Biochemist: What surface does this 86-residue minibinder cover on its target, a DUF6440 family protein from Bacillota?

Target: MFGKTNNPKKDKRFYIKSNENLGTLGKVIVLVDSETGVNYLQFANAGNSITPLLDENGKVIVDKV

Starting binder: SVSLSELIDTLAKLIRLFGPLIPKSIVESLEKFVEAMRGGLSPSEKKKLVEEQLKKVKTIKNPVIRMIFEMSLNQMYQALEEIEAS

This is the structural model for those sequences.
Amino acid sequence: MFGKTNNPKKDKRFYIKSNENLGTLGKVIVLVDSETGVNYLQFANAGNSITPLLDENGKVIVDKV
Amino acid sequence: SVSLSELIDTLAKLIRLFGPLIPKSIVESLEKFVEAMRGGLSPSEKKKLVEEQLKKVKTIKNPVIRMIFEMSLNQMYQALEEIEAS
């Protein structure tokens, strides 16, 4: 029923959880460190910005590993 | 070139994507802003709304999410200046 229950890309240290095109604004990607579960938000346009993905309270989003 | 309508639609998408990650009061303000921007206000009036909304999004704690919303709003401001110049 459920294949791999924790991380479908567990043989990679970092994997893309989601990827969204925002037109002329650029692109957003959510990366996950498969060992820690920490989520990162990357915003790619003319440059790149990356930060831990934070919830509305400023806390880092951590997936269960 | 990107039309104001496309920029408004992009902002609506940003609200959907990031709304769960930002304060509800900011989400509600952004939703009302999108509705107002789709209406028949003048470009000058819409620019004032953009300036007001820029102040509100500066309180978003995540710096990259804040920058994404700021850049979206700045693109709208620039599009409105182009409309006024034409």

Structural biologist: It covers a largely hydrophobic stretch of strands, including the target's L22, L25, V28, L41 and F43, and a loop running on from L53. The structures are computed rather than measured, as is every verdict on binding. Each design is made from, and compared with, the best so far, the incumbent.

Biochemist: The binder's V64 rests on target L41, S49 and T51, and M71 on F43, while L7 grazes T24 and P23 grazes E56. How would L7A, P23S, V64G and M71A change engagement?

Structural biologist: They strengthen predicted engagement and are kept. A7 and S23 have no steady contacts, G64 skims the target, and A71 retains F43. The binder's N62 shifts its hydrogen bond from the backbone of target P52 to that of L54. Less bulk may let the binder reseat, but no single change can take credit.

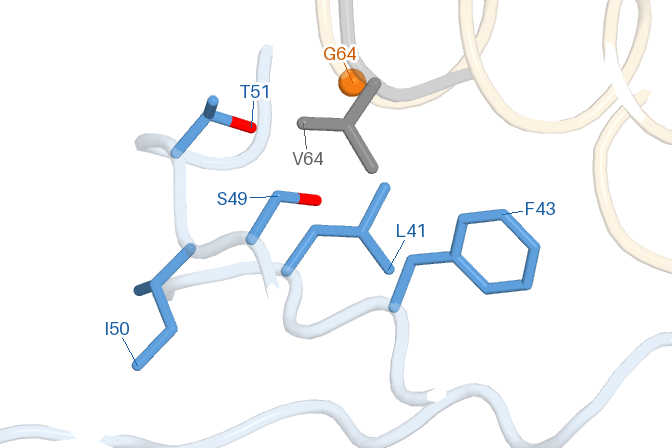
V64G beside target L41, F43 and T51, with old side chains gray, new ones orange and target residues blue. These views use one predicted model apiece and draw its polar contacts as dashes; the discussion ignores those that don't recur across predictions.

Biochemist: I68 contacts target V28, L41 and F43, and S72 brushes L25. Would I68W with S72I make a poorer binder?

Structural biologist: Yes, a far poorer one in the prediction, with no reliable placement. Tryptophan may be too large for that patch.

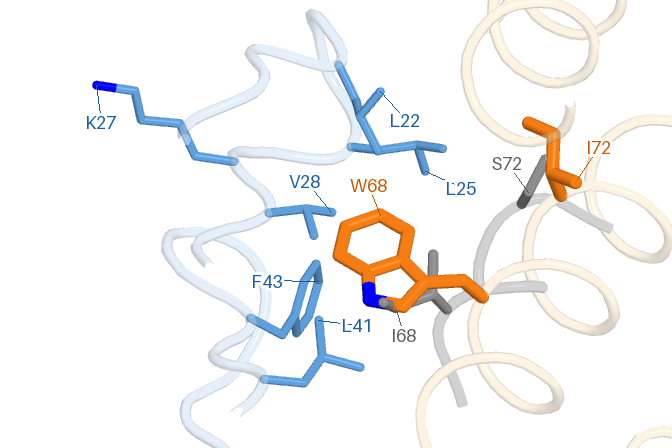
I68W and S72I with target L25, V28, L41 and F43.

Biochemist: Q75 hydrogen-bonds to target T24 and lies against L25. How should Q75V rank?

Structural biologist: Below the incumbent in predicted binding. Valine hardly reaches L25, and its side chain cannot hydrogen-bond, which probably explains the loss.

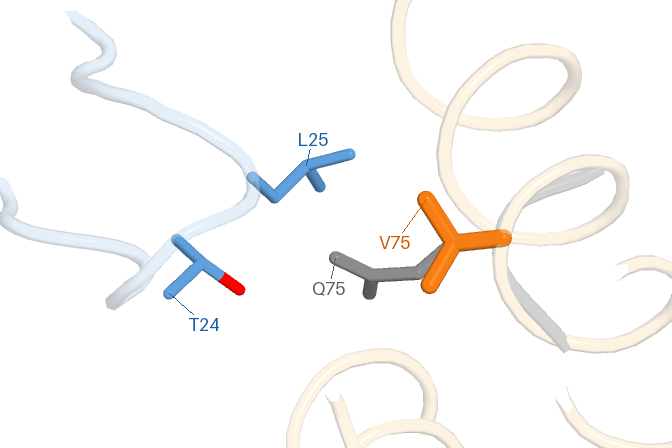
Q75V beside target T24 and L25.

Biochemist: V2 grazes target T24, and L14 rests on L22. What do V2T and L14I do to engagement?

Structural biologist: They strengthen it in the model, and both carry forward. T2 hydrogen-bonds to target T24, while I14 keeps L22, now joined by the binder's T10. The new hydroxyl, the altered packing or both could be responsible.

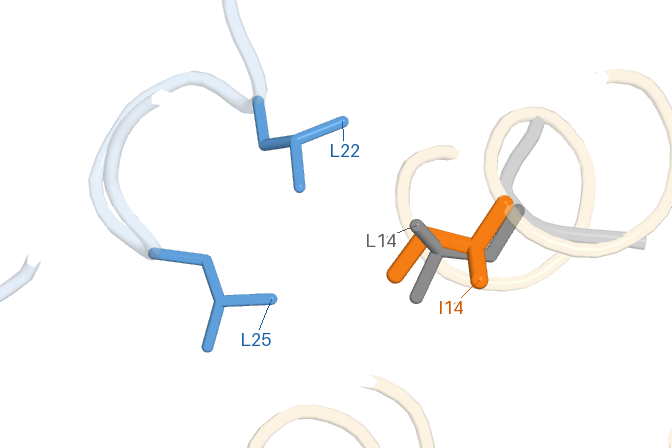
L14I near target L22 and L25.

Biochemist: Suppose E6D, L17F, F18L and I68A are present. E6 brushes target T24, L17 meets E20, and F18 and I68 share V28 and L41. Is the binder poorer?

Structural biologist: Yes, it is predicted to be much poorer, and its position is uncertain. Shrinking both F18 and I68 plausibly hollows out the hydrophobic center.

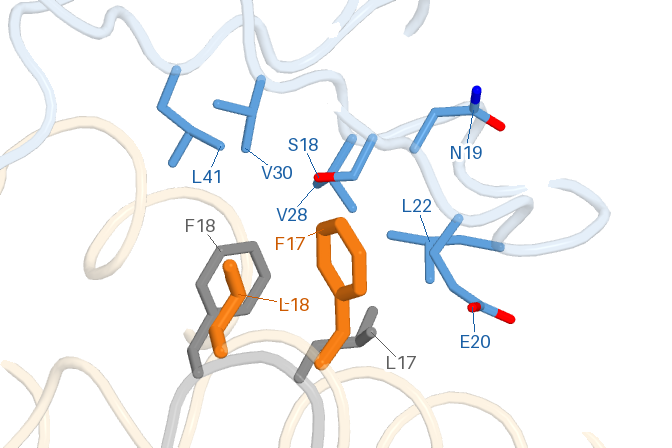
L17F and F18L with target E20, V28 and L41.

Biochemist: Where does a design with I14Y, L17V, P20G and I68A rank? The old residues touch, respectively, target L22, E20, E56 (lightly) and the patch around V28.

Structural biologist: Far below the incumbent in computed binding, without a dependable pose. I68A is again a suspect, though it is not isolated.

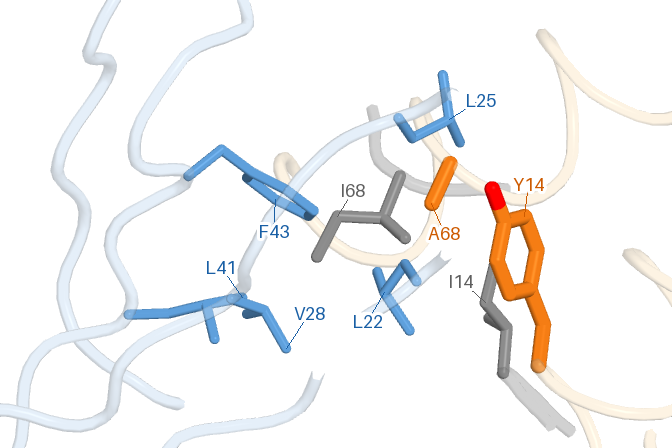
I68A and I14Y with target L22, V28, L41 and F43.

Biochemist: F18 covers target V28 and L41, L21 meets L53 and I61, K61 skims the target loop, and N62 bonds to L54. How would F18E, L21T, K61D and N62E affect engagement?

Structural biologist: They sharply weaken predicted engagement, and no trustworthy complex emerges. Placing acids against hydrophobic residues and near the target's D55 and E56 is probably costly.

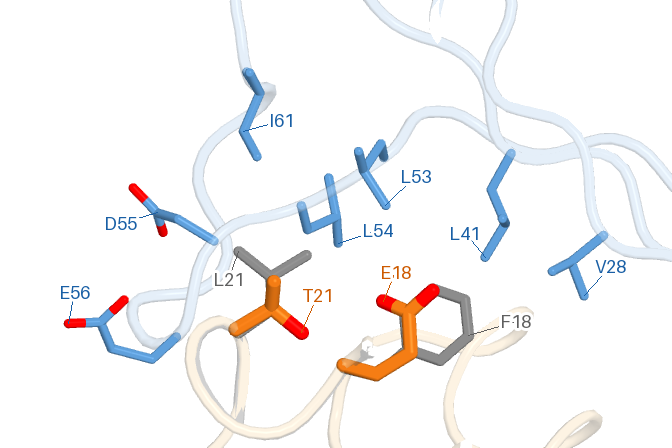
F18E and L21T laid onto the earlier design's pose, near target V28, L41, L53 and I61.

Biochemist: Would L17A, F18Y, L21F and Q75A make it poorer? In that order, the current residues contact target E20, V28 and L41, L53 and I61, and T24 and L25.

Structural biologist: Yes, far poorer by prediction. A17 and F21 keep their partners, but Y18 loses target L41 and A75 loses the T24 bond. The binder's T10 and M67 also lose packing, so the damage may be cumulative.

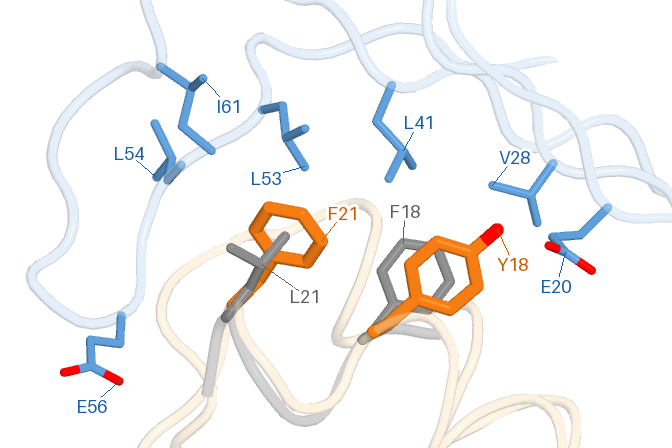
L21F and F18Y with target V28, L41, L53 and I61.

Biochemist: N62 lies against target L54 and hydrogen-bonds to its backbone. How does N62S rank?

Structural biologist: Above the incumbent in predicted binding, so it takes over. Serine keeps both contacts, while the binder's L21 gains packing on target D55 and a backbone-to-backbone bond with E56, and K61 settles on G58. The shorter side chain seems to let the two loops fit more closely.

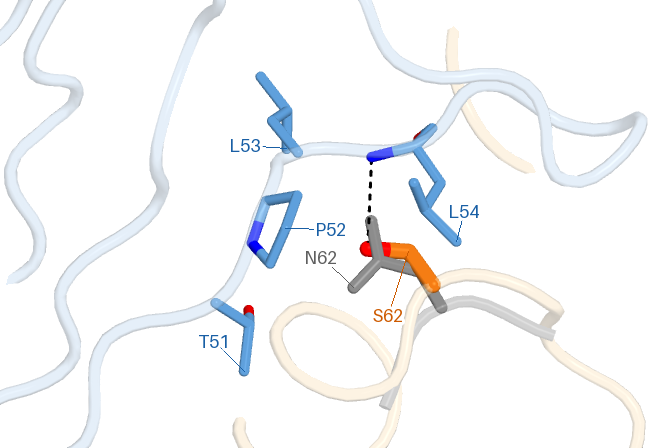
N62S beside target P52, L53 and L54.

Biochemist: K13 forms a salt bridge with target E20 and bonds to N21's backbone. P63 meets target L54, S72 brushes L25, and Q75 bonds to T24. How would K13E, P63T, S72R and Q75E alter engagement?

Structural biologist: They greatly weaken it in the model, leaving the pose unresolved. K13E would put like charges together, a likely contributor among the four.

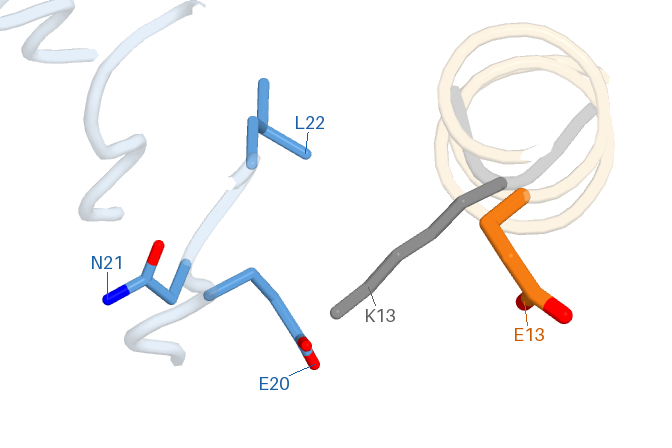
K13E laid onto the earlier design's pose, beside target E20, N21 and L22.

Biochemist: A71 sits on target F43. Is the binder poorer with A71F?

Structural biologist: Yes, it is expected to be. Phenylalanine keeps F43 and adds target N45, so the contacts do not explain the decline.

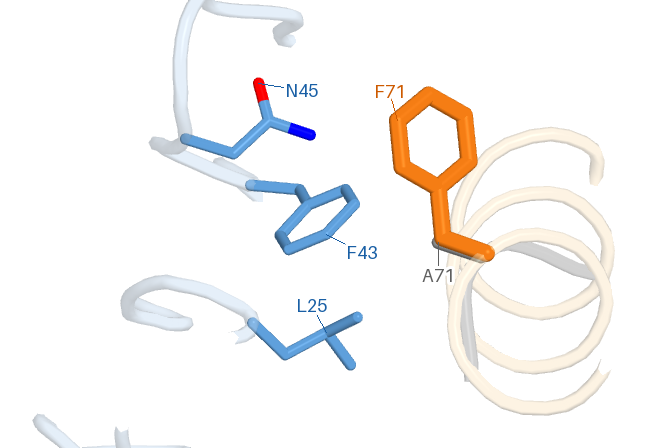
A71F with target L25, F43 and N45.

Biochemist: I68 spans target V28, L41 and F43, and Q75 holds T24 and L25. Where would I68V with Q75H stand?

Structural biologist: About level in predicted binding, so the incumbent stays. V68 gives up target L41, and H75 keeps L25 without the T24 bond. The remaining packing apparently suffices, which suggests that Q75V suffers from more than a missing hydrogen bond.

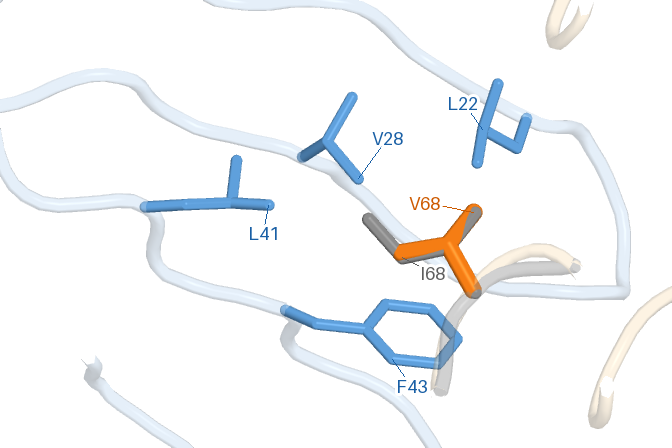
I68V with target V28, L41 and F43.

Biochemist: M67 touches target F43 and S49. How would M67L change engagement?

Structural biologist: It leaves modelled engagement about the same and is not adopted. Leucine retains only F43, probably the more important partner for a hydrophobic side chain.

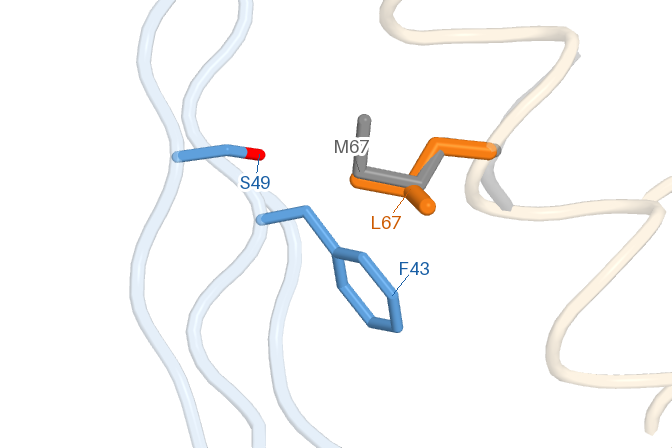
M67L beside target F43 and S49.

Biochemist: S62 bonds to target L54's backbone, and G64 skims L41 and T51. Would restoring the starting residues, through S62N and G64V, give a poorer binder?

Structural biologist: Yes, a much poorer one, as computed. V64 contacts target L41, S49, I50 and T51, but N62 bonds to P52 instead of L54, and the binder's L21 loses its E56 bond. Since asparagine can reach L54 when position 64 is glycine, valine may be propping the loops apart despite its extra contacts.

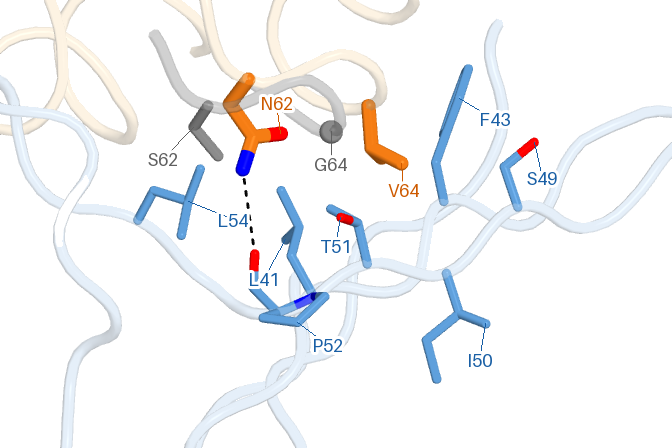
G64V and S62N with target L41, S49, T51, P52 and L54.

Biochemist: K61 lies against target G58. How should K61G rank?

Structural biologist: Below the incumbent for predicted binding. Glycine makes no lasting contact, and the binder's P63 loses target L54, perhaps because the binder loop becomes more flexible.

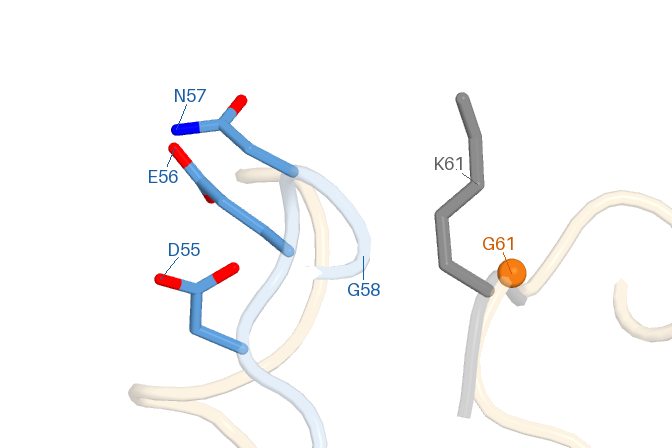
K61G near target D55, E56, N57 and G58.

Biochemist: What would I68F alone do to engagement, given isoleucine's seat on target V28, L41 and F43?

Structural biologist: It is predicted to weaken it greatly. The ring keeps those partners and adds target L22, but the binder's A71 loses F43. Extra bulk probably disturbs the neighboring fit.

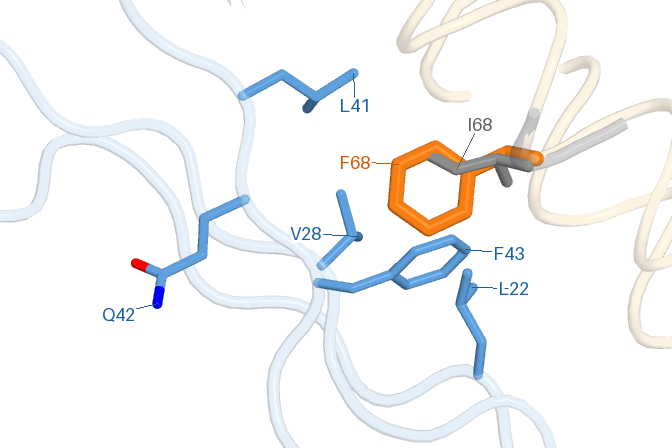
I68F among target L22, V28, L41 and F43.

Biochemist: T10 rests on target L22 and L25, and P63 on L54. With T10R and P63N, is the binder poorer?

Structural biologist: Yes, far poorer in the model. R10 keeps the packing and bonds to target L22's backbone, but the binder's K13 loses its N21 bond and N63 leaves L54. Either a bulky arginine or the loss of proline's rigidity could be to blame.

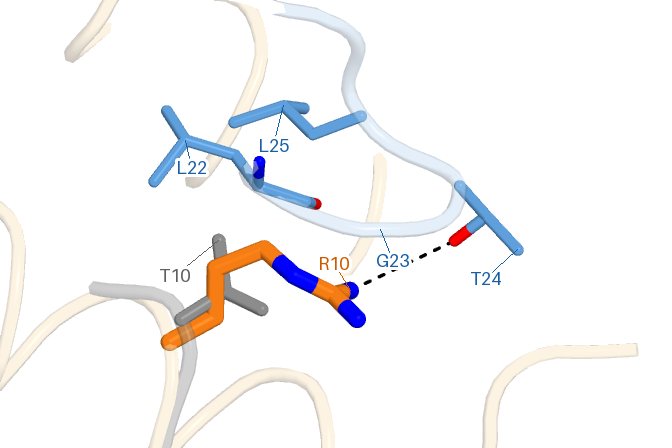
T10R beside target L22, T24 and L25.

Biochemist: L21 contacts target L53, D55 and E56, M67 and A71 share F43, and S72 grazes L25. How do L21M, M67E, A71H and S72P rank together?

Structural biologist: Far below the incumbent in expected binding, with no clear docking position. Proline may disrupt the binder's fourth helix, and polar residues probably suit target F43 poorly.

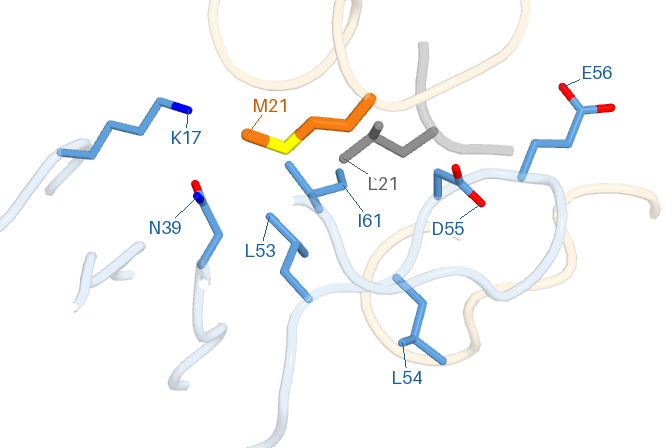
L21M near target L53, D55, E56 and I61.

Biochemist: Which design is best overall?

Structural biologist: The one carrying V2T, L7A, L14I, P23S, N62S, V64G and M71A. It is predicted to bind far better than the start, with a confidently modelled interface.

Its sequence: STSLSEAIDTLAKIIRLFGPLISKSIVESLEKFVEAMRGGLSPSEKKKLVEEQLKKVKTIKSPGIRMIFEASLNQMYQALEEIEAS

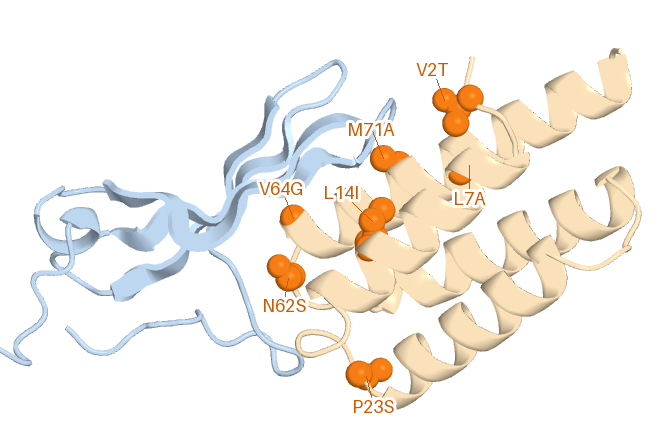
The final complex, with the target pale blue, the binder pale orange and side chains that differ from the start as orange spheres.

Biochemist: So what does this target want from a binder?

Structural biologist: The predictions favor a hydrophobic center of well-matched size: binder F18 and a medium aliphatic residue at 68 over target V28 and L41, with methionine or leucine at 67 and a small A71 against F43. Alongside, binder T10 and I14 cover target L22, a positive K13 pairs with E20, T2 bonds to T24, and position 75 needs enough length to reach L25. At the target loop, they favor a small S62 and G64 on the binder, supported by L21, K61 and P63, allowing hydrogen bonds to the backbone of L54 and E56.

They disfavor aromatic bulk at binder positions 68 and 71, glycine at 61, and valine at 75 and probably 64. Acids facing the hydrophobic patch or the target's own acids also look unfavorable, though that evidence comes only from combined changes.